# Recognition of a Flavobacteriaceae recombinase domain-containing protein by a minibinder

The surface that the binder covers consists mainly of a short helix and the loop that follows it. Proline, tyrosine, methionine and isoleucine side chains lie there alongside two arginines. The target is a recombinase domain-containing protein from Flavobacteriaceae, possibly a single domain of it, and the binder is a helical miniprotein of 69 residues.

Target sequence: MITETEQKQLKLLFNGHYTEDVLKILNDKNIRNRNGKPHSAPYIRMVFQGIRNNSDIEAAIWQLAEKKKQALAWKKLQKSKVFNNNTLR

Starting binder sequence: SDFEAELAAAPEADLPRIFRNYLSNNPDADDEEAARIFARVVRAREGGDASDAFITDSYIDSVLDRLFS

The predicted pose of the binder on its target:
């Protein structure tokens, strides 16, 4: 279950938009709903908001968070290279 | 339906609670269909066209984002 504090932090990291990206992760893993169809954006949001429990969708949300953090770390590294006189010990 | 009628009659501030209670009391319910009914009622309350053509997954997602923030 994603806590209210975690939801706030994840919303900042995702810039408020995440259901399409999460769906892409689920589809790449061939993770389907009970009817054998792709999960829907509304259901993904219901899991994010704590309305429903779904371990596969929660794992995909955390995988997206990891991807976003890695992208930010890469951006920070590129900025450090440009301004390297401020990164010396 | 009783769920739909309750949503239509309630203040907007109560809609998230009614939705959560419905899902809790109906563990075998189709969650996507429940969310569709919820969004349909919200759109009708706002005076919009609640036909199936307007109640898309994108619209349903936007309603949940707004009301369950």

All structures here are modeled, so every effect on binding is a prediction, not a measurement. Each trial alters the running best, initially the starting binder, and is judged against it.

## The M46–I51 patch and the neighboring arginines

With F19->M, the binder likely ranks far below the running best. F19, on binder helix 2, rests against target M46 and I51, whereas the methionine variant cannot be placed reliably on the target. Methionine is also nonpolar, which suggests that the site needs the breadth and rigidity of the ring as well as its hydrophobicity.

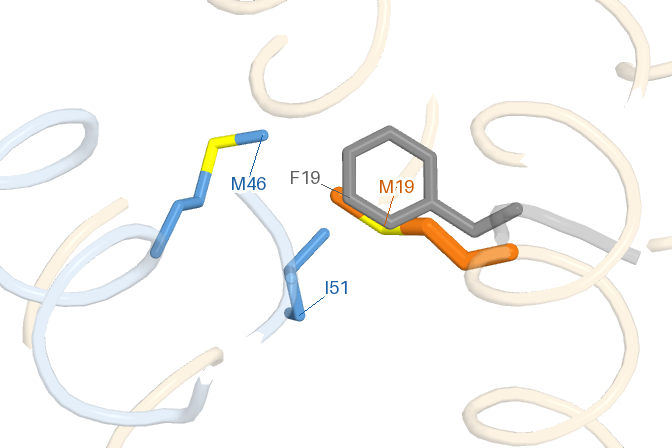
F19->M beside target M46 and I51, with the old side chain in gray, the new one in orange and target residues in blue. Throughout, dashed lines are the polar contacts of just the one model drawn; the text follows the consensus of the predictions, so the two can differ.

When F19->A/R20->K is introduced, the predicted complex is much weaker. Alanine removes the ring that covers target M46 and I51, while lysine replaces an arginine that only grazes target Q49, G50 and I51. No dependable binding mode emerges. Given the previous trial, the missing ring is the likelier cause, although the two substitutions are not separated.

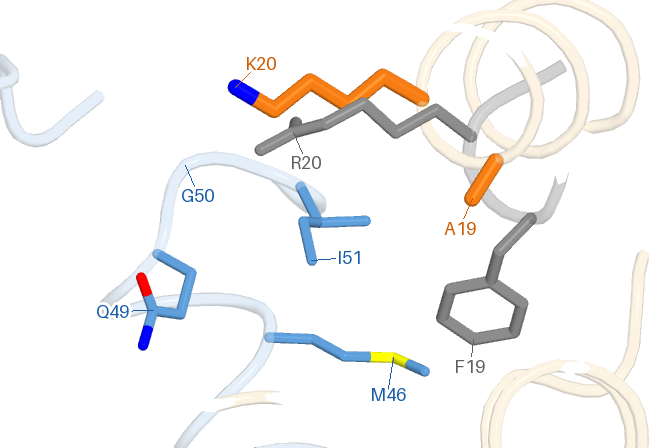
F19->A/R20->K with target M46, Q49, G50 and I51.

Benchmarked against the running best, the D65->L variant ranks lower for predicted binding. D65, on binder helix 4, lies against target R45 and forms a salt bridge with it. The variant's position on the target is uncertain, but leucine has no charge to offer an arginine, and the lost ion pair plausibly explains the decline.

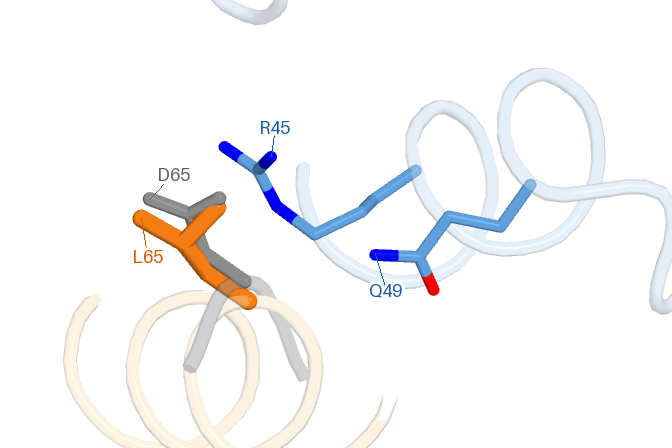
D65->L near target R45 and Q49.

With L23->Q, the design is expected to bind far less well than the running best. L23, on binder helix 2, leans on target R52, and a backbone hydrogen bond also joins the two. The glutamine variant has no well-defined fit. Because glutamine retains the backbone groups, the likely loss is the nonpolar surface that leucine lays along the arginine side chain.

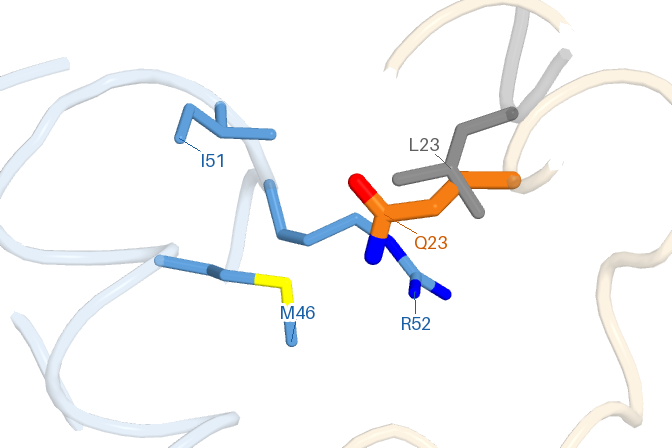
L23->Q among target M46, I51 and R52.

When D61->P/S69->R is introduced, the modeled interaction is much weaker. Binder D61 hydrogen-bonds to target T19, touches A41, P42 and R45, and holds R45 through both a salt bridge and a backbone hydrogen bond. Binder S69 has a backbone hydrogen bond with target K11. The variant's contacts cannot be assigned with confidence. Proline removes the charge and may distort helix 4, while arginine may repel K11, so either could contribute.

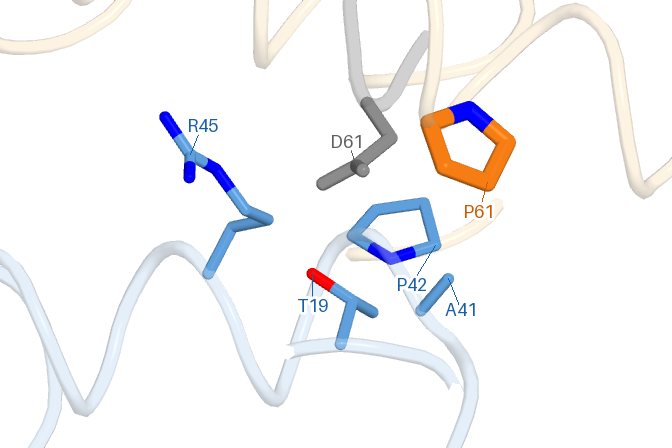
D61->P with target T19, A41, P42 and R45.

Compared with the running best, the F68->S variant ranks far lower for predicted binding. F68, in the binder's C-terminal loop, lies across target Q49 and I51, and the serine variant finds no convincing placement. A small hydroxyl side chain probably leaves that surface uncovered. The starting binder remains the running best.

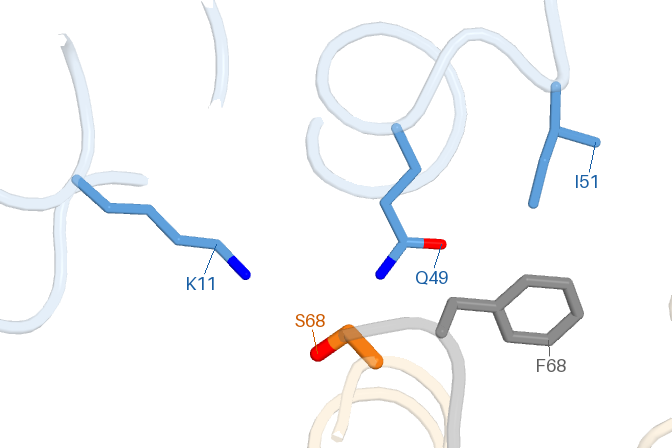
F68->S near target K11, Q49 and I51.

## The target helix around S40 and Y43

With E32->D, the binder likely ranks above the running best. E32, on binder helix 3, only brushes target N33, S40 and Y43, whereas D32 forms a hydrogen bond with S40. The charge is unchanged, so the gain seems to be geometric: a shorter, less flexible side chain sets its carboxylate where the serine can meet it. D32 is carried forward.

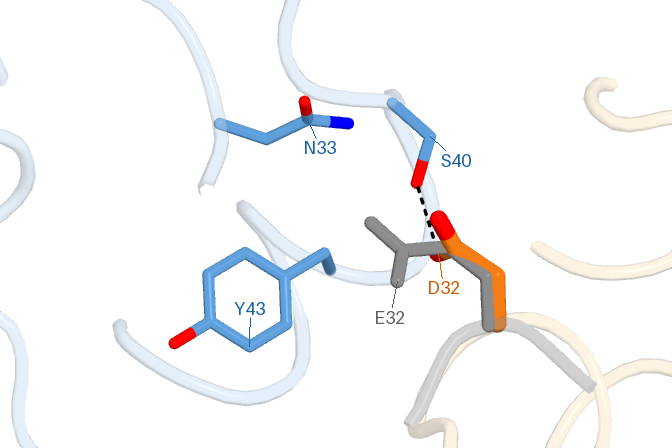
E32->D beside target N33, S40 and Y43.

When D31->Y/D57->A is introduced, the predicted complex is far weaker. Binder D31 sits against target Y43, M46 and R52 and pairs with the charge of R52, while binder D57 touches target P42. The variant yields no trustworthy arrangement. Tyrosine may crowd the first site and alanine may leave a gap at the second, but the trial cannot apportion the loss.

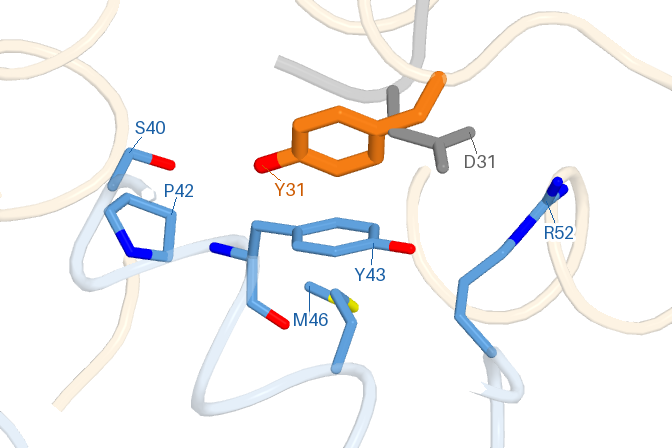
D31->Y among target S40, P42, Y43, M46 and R52.

## Target K11, R45 and R52

Set against the running best, the S69->Q variant ranks about equally for predicted binding. Serine and glutamine at the binder's C-terminus both make a backbone hydrogen bond with target K11, a contact that appears indifferent to this exchange of polar side chains. S69 stays.

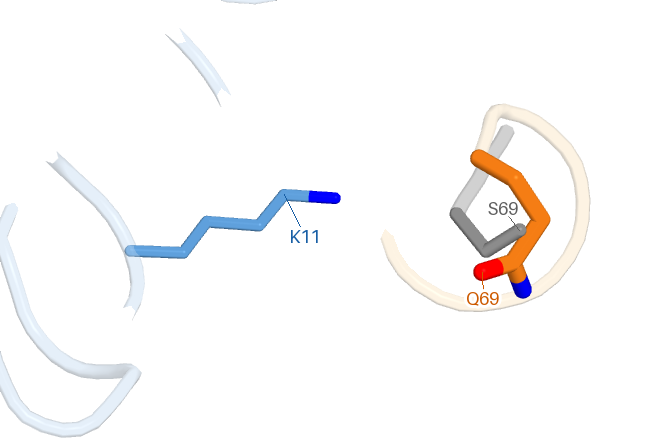
S69->Q beside target K11.

With D61->E, the design is expected to bind better than the running best. Glutamate keeps the hydrogen bond to target T19, the packing against A41, P42 and R45, and the salt bridge, but gives up the backbone hydrogen bond with R45. Elsewhere, binder R20 gains a hydrogen bond to the backbone of target G50, while binder D31 and F68 lose contact with target M46 and Q49, respectively. The longer acid may shift the binder a little, though these mixed changes do not clearly explain the gain. E61 joins D32 in the running best.

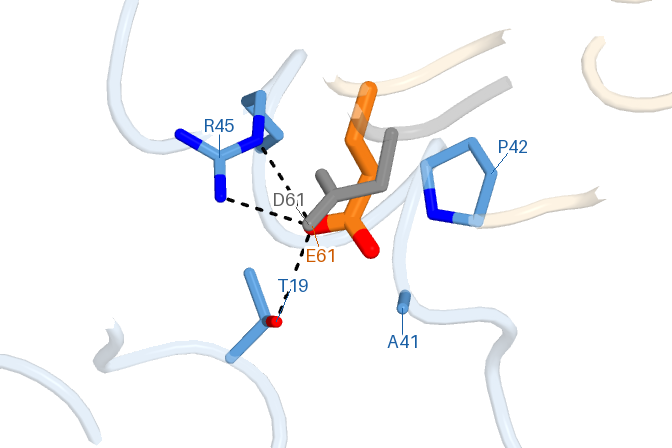
D61->E with target T19, A41, P42 and R45.

When S69->Q is introduced into this new background, predicted binding is essentially no different. Here binder S69 scarcely reaches target K11, and Q69 restores the backbone hydrogen bond. A bond at a chain end, which is often mobile and solvated, may be worth little. The substitution is not kept.

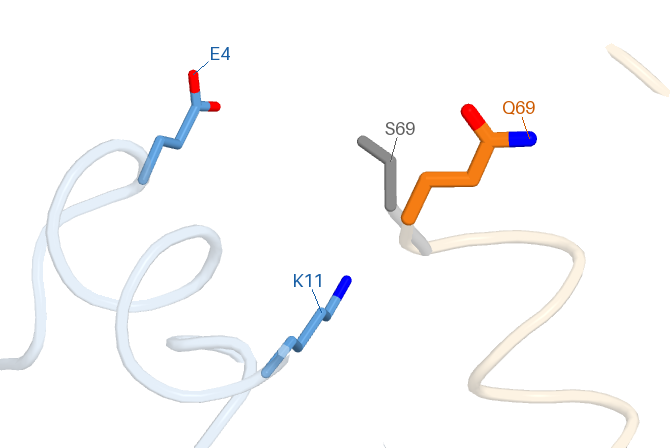
S69->Q near target E4 and K11.

Benchmarked against the running best, the D31->P/S69->Q variant ranks about the same for computed binding. Binder P31 still touches target Y43 but loses the packing and salt bridge with R52. Binder Q69 again bonds to target K11, and binder D28 gains a backbone hydrogen bond with target R34. Since S69->Q alone changes little, the salt bridge seems either dispensable or offset by the new contact. Neither substitution is carried forward.

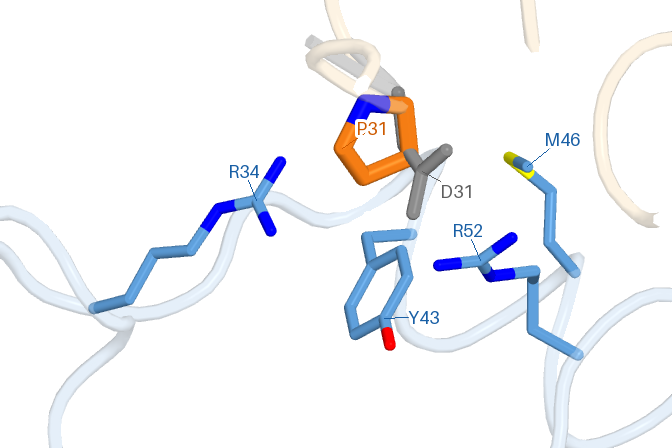
D31->P with target R34, Y43, M46 and R52.

## The target face from P42 to R52

With F68->V, the binder likely falls far below the running best. In this background binder F68 rests on target I51, and the valine variant cannot be positioned with any certainty. Nonpolar valine, like polar serine, is a poor replacement, suggesting that the reach and area of the ring matter.

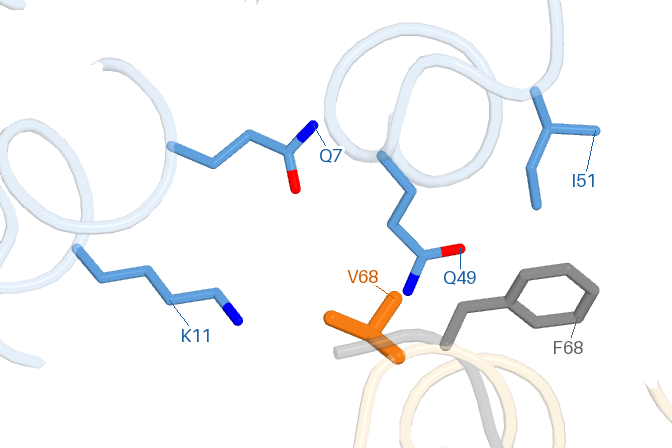
F68->V near target Q7, K11, Q49 and I51.

When D31->S/E61->D is introduced, the predicted complex is tighter. Binder S31 exchanges the salt bridge with target R52 for a hydrogen bond and fits against both Y43 and M46. Binder D61 keeps its packing and salt bridge and recovers the backbone hydrogen bond with target R45, although the bond to T19 is lost. Binder F68 returns to target Q49, and binder R20 releases target G50.

Both substitutions are carried forward. The result differs only at position 31 from the earlier E32->D design, which it outranks by way of two successive gains. That comparison favors serine, perhaps because a small, neutral side chain can bond to R52 without pressing a charge against M46.

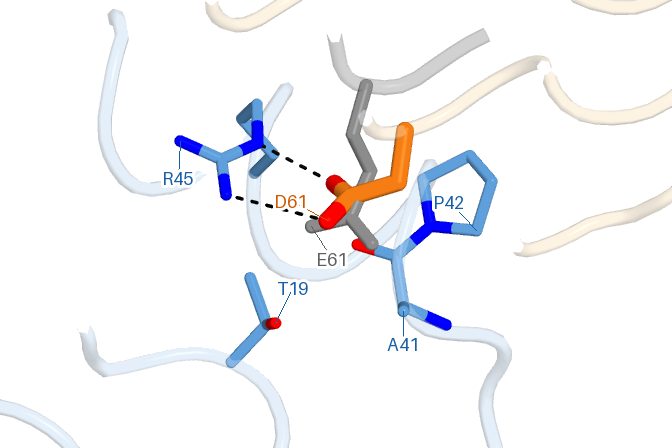
E61->D with target T19, A41, P42 and R45.

Compared with this running best, the D61->E/D65->Y variant ranks far lower for predicted binding. Binder E61 touches target T19, A41 and P42 and retains the salt bridge to R45, but loses the packing and backbone hydrogen bond with that arginine. Binder Y65 merely skims target R45 and Q49, so the second salt bridge disappears. Glutamate at 61 is favorable in an earlier background and leucine at 65 is not, which points to the loss of D65 without proving it responsible.

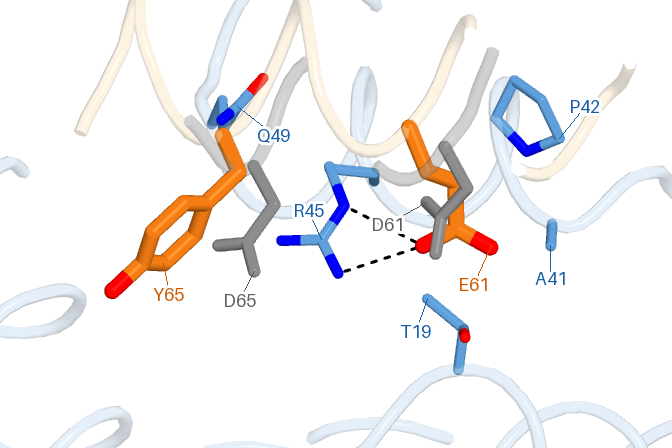
D61->E/D65->Y among target T19, A41, P42, R45 and Q49.

With R20->K/S31->D, the design is expected to bind much less well than the running best. Binder R20 lies against target I51, which K20 hardly reaches. Binder D31 touches target Y43, M46 and R52 and restores the salt bridge, but binder F19, F68 and S69 lose their contacts with target I51, Q49 and K11, respectively. Loosening around I51 and the loss of the favorable serine may both contribute. Neither substitution is kept.

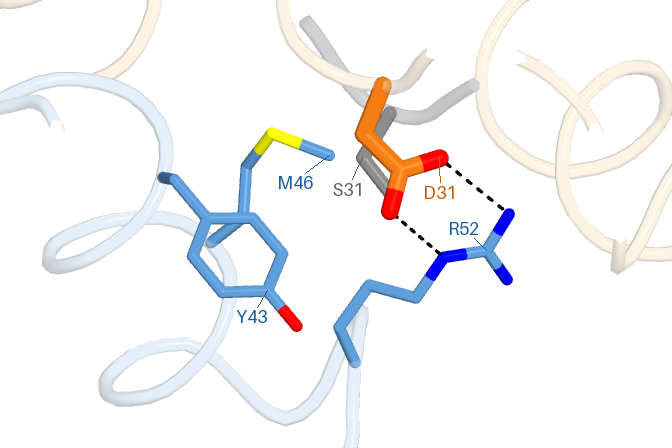
S31->D beside target Y43, M46 and R52.

## The whole interface

The best design overall carries D31->S/E32->D relative to the start. It ranks far above the starting binder for predicted binding, and its interface is modeled with confidence.

Final binder sequence: SDFEAELAAAPEADLPRIFRNYLSNNPDADSDEAARIFARVVRAREGGDASDAFITDSYIDSVLDRLFS

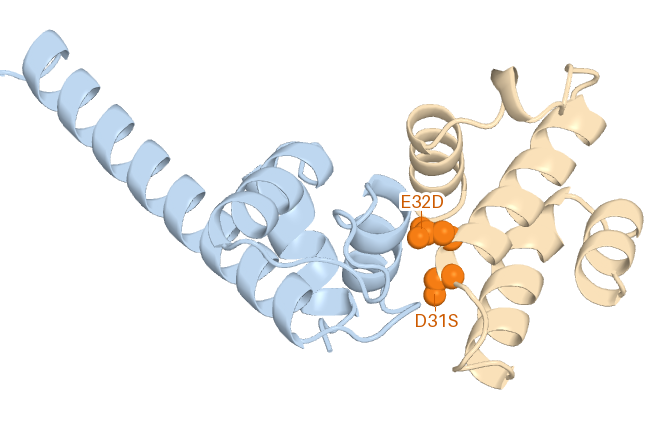
The final complex, with the target in pale blue, the binder in pale orange and the side chains that differ from the start as orange spheres.

The predictions favor a binder that surrounds target I51 with large nonpolar side chains. Binder F19 also covers target M46, binder L23 extends to target R52, and binder F68 reaches target Q49. Smaller, more flexible or more polar replacements at these positions all rank far lower. Binder R20 adds packing on I51, although its contribution is never tested alone.

Opposite target R45, the predictions favor two acids on binder helix 4: aspartate at 65, and aspartate or, in at least one background, glutamate at 61. On helix 3 they favor short polar side chains, with S31 against target Y43, M46 and R52, and D32 bonded to target S40. Position 69 accepts serine or glutamine. The models argue most clearly against giving up either phenylalanine, making position 23 polar or removing an acid that faces R45. Proline at 61 and a bulky ring at 31 also look best avoided, though each is seen only alongside another substitution.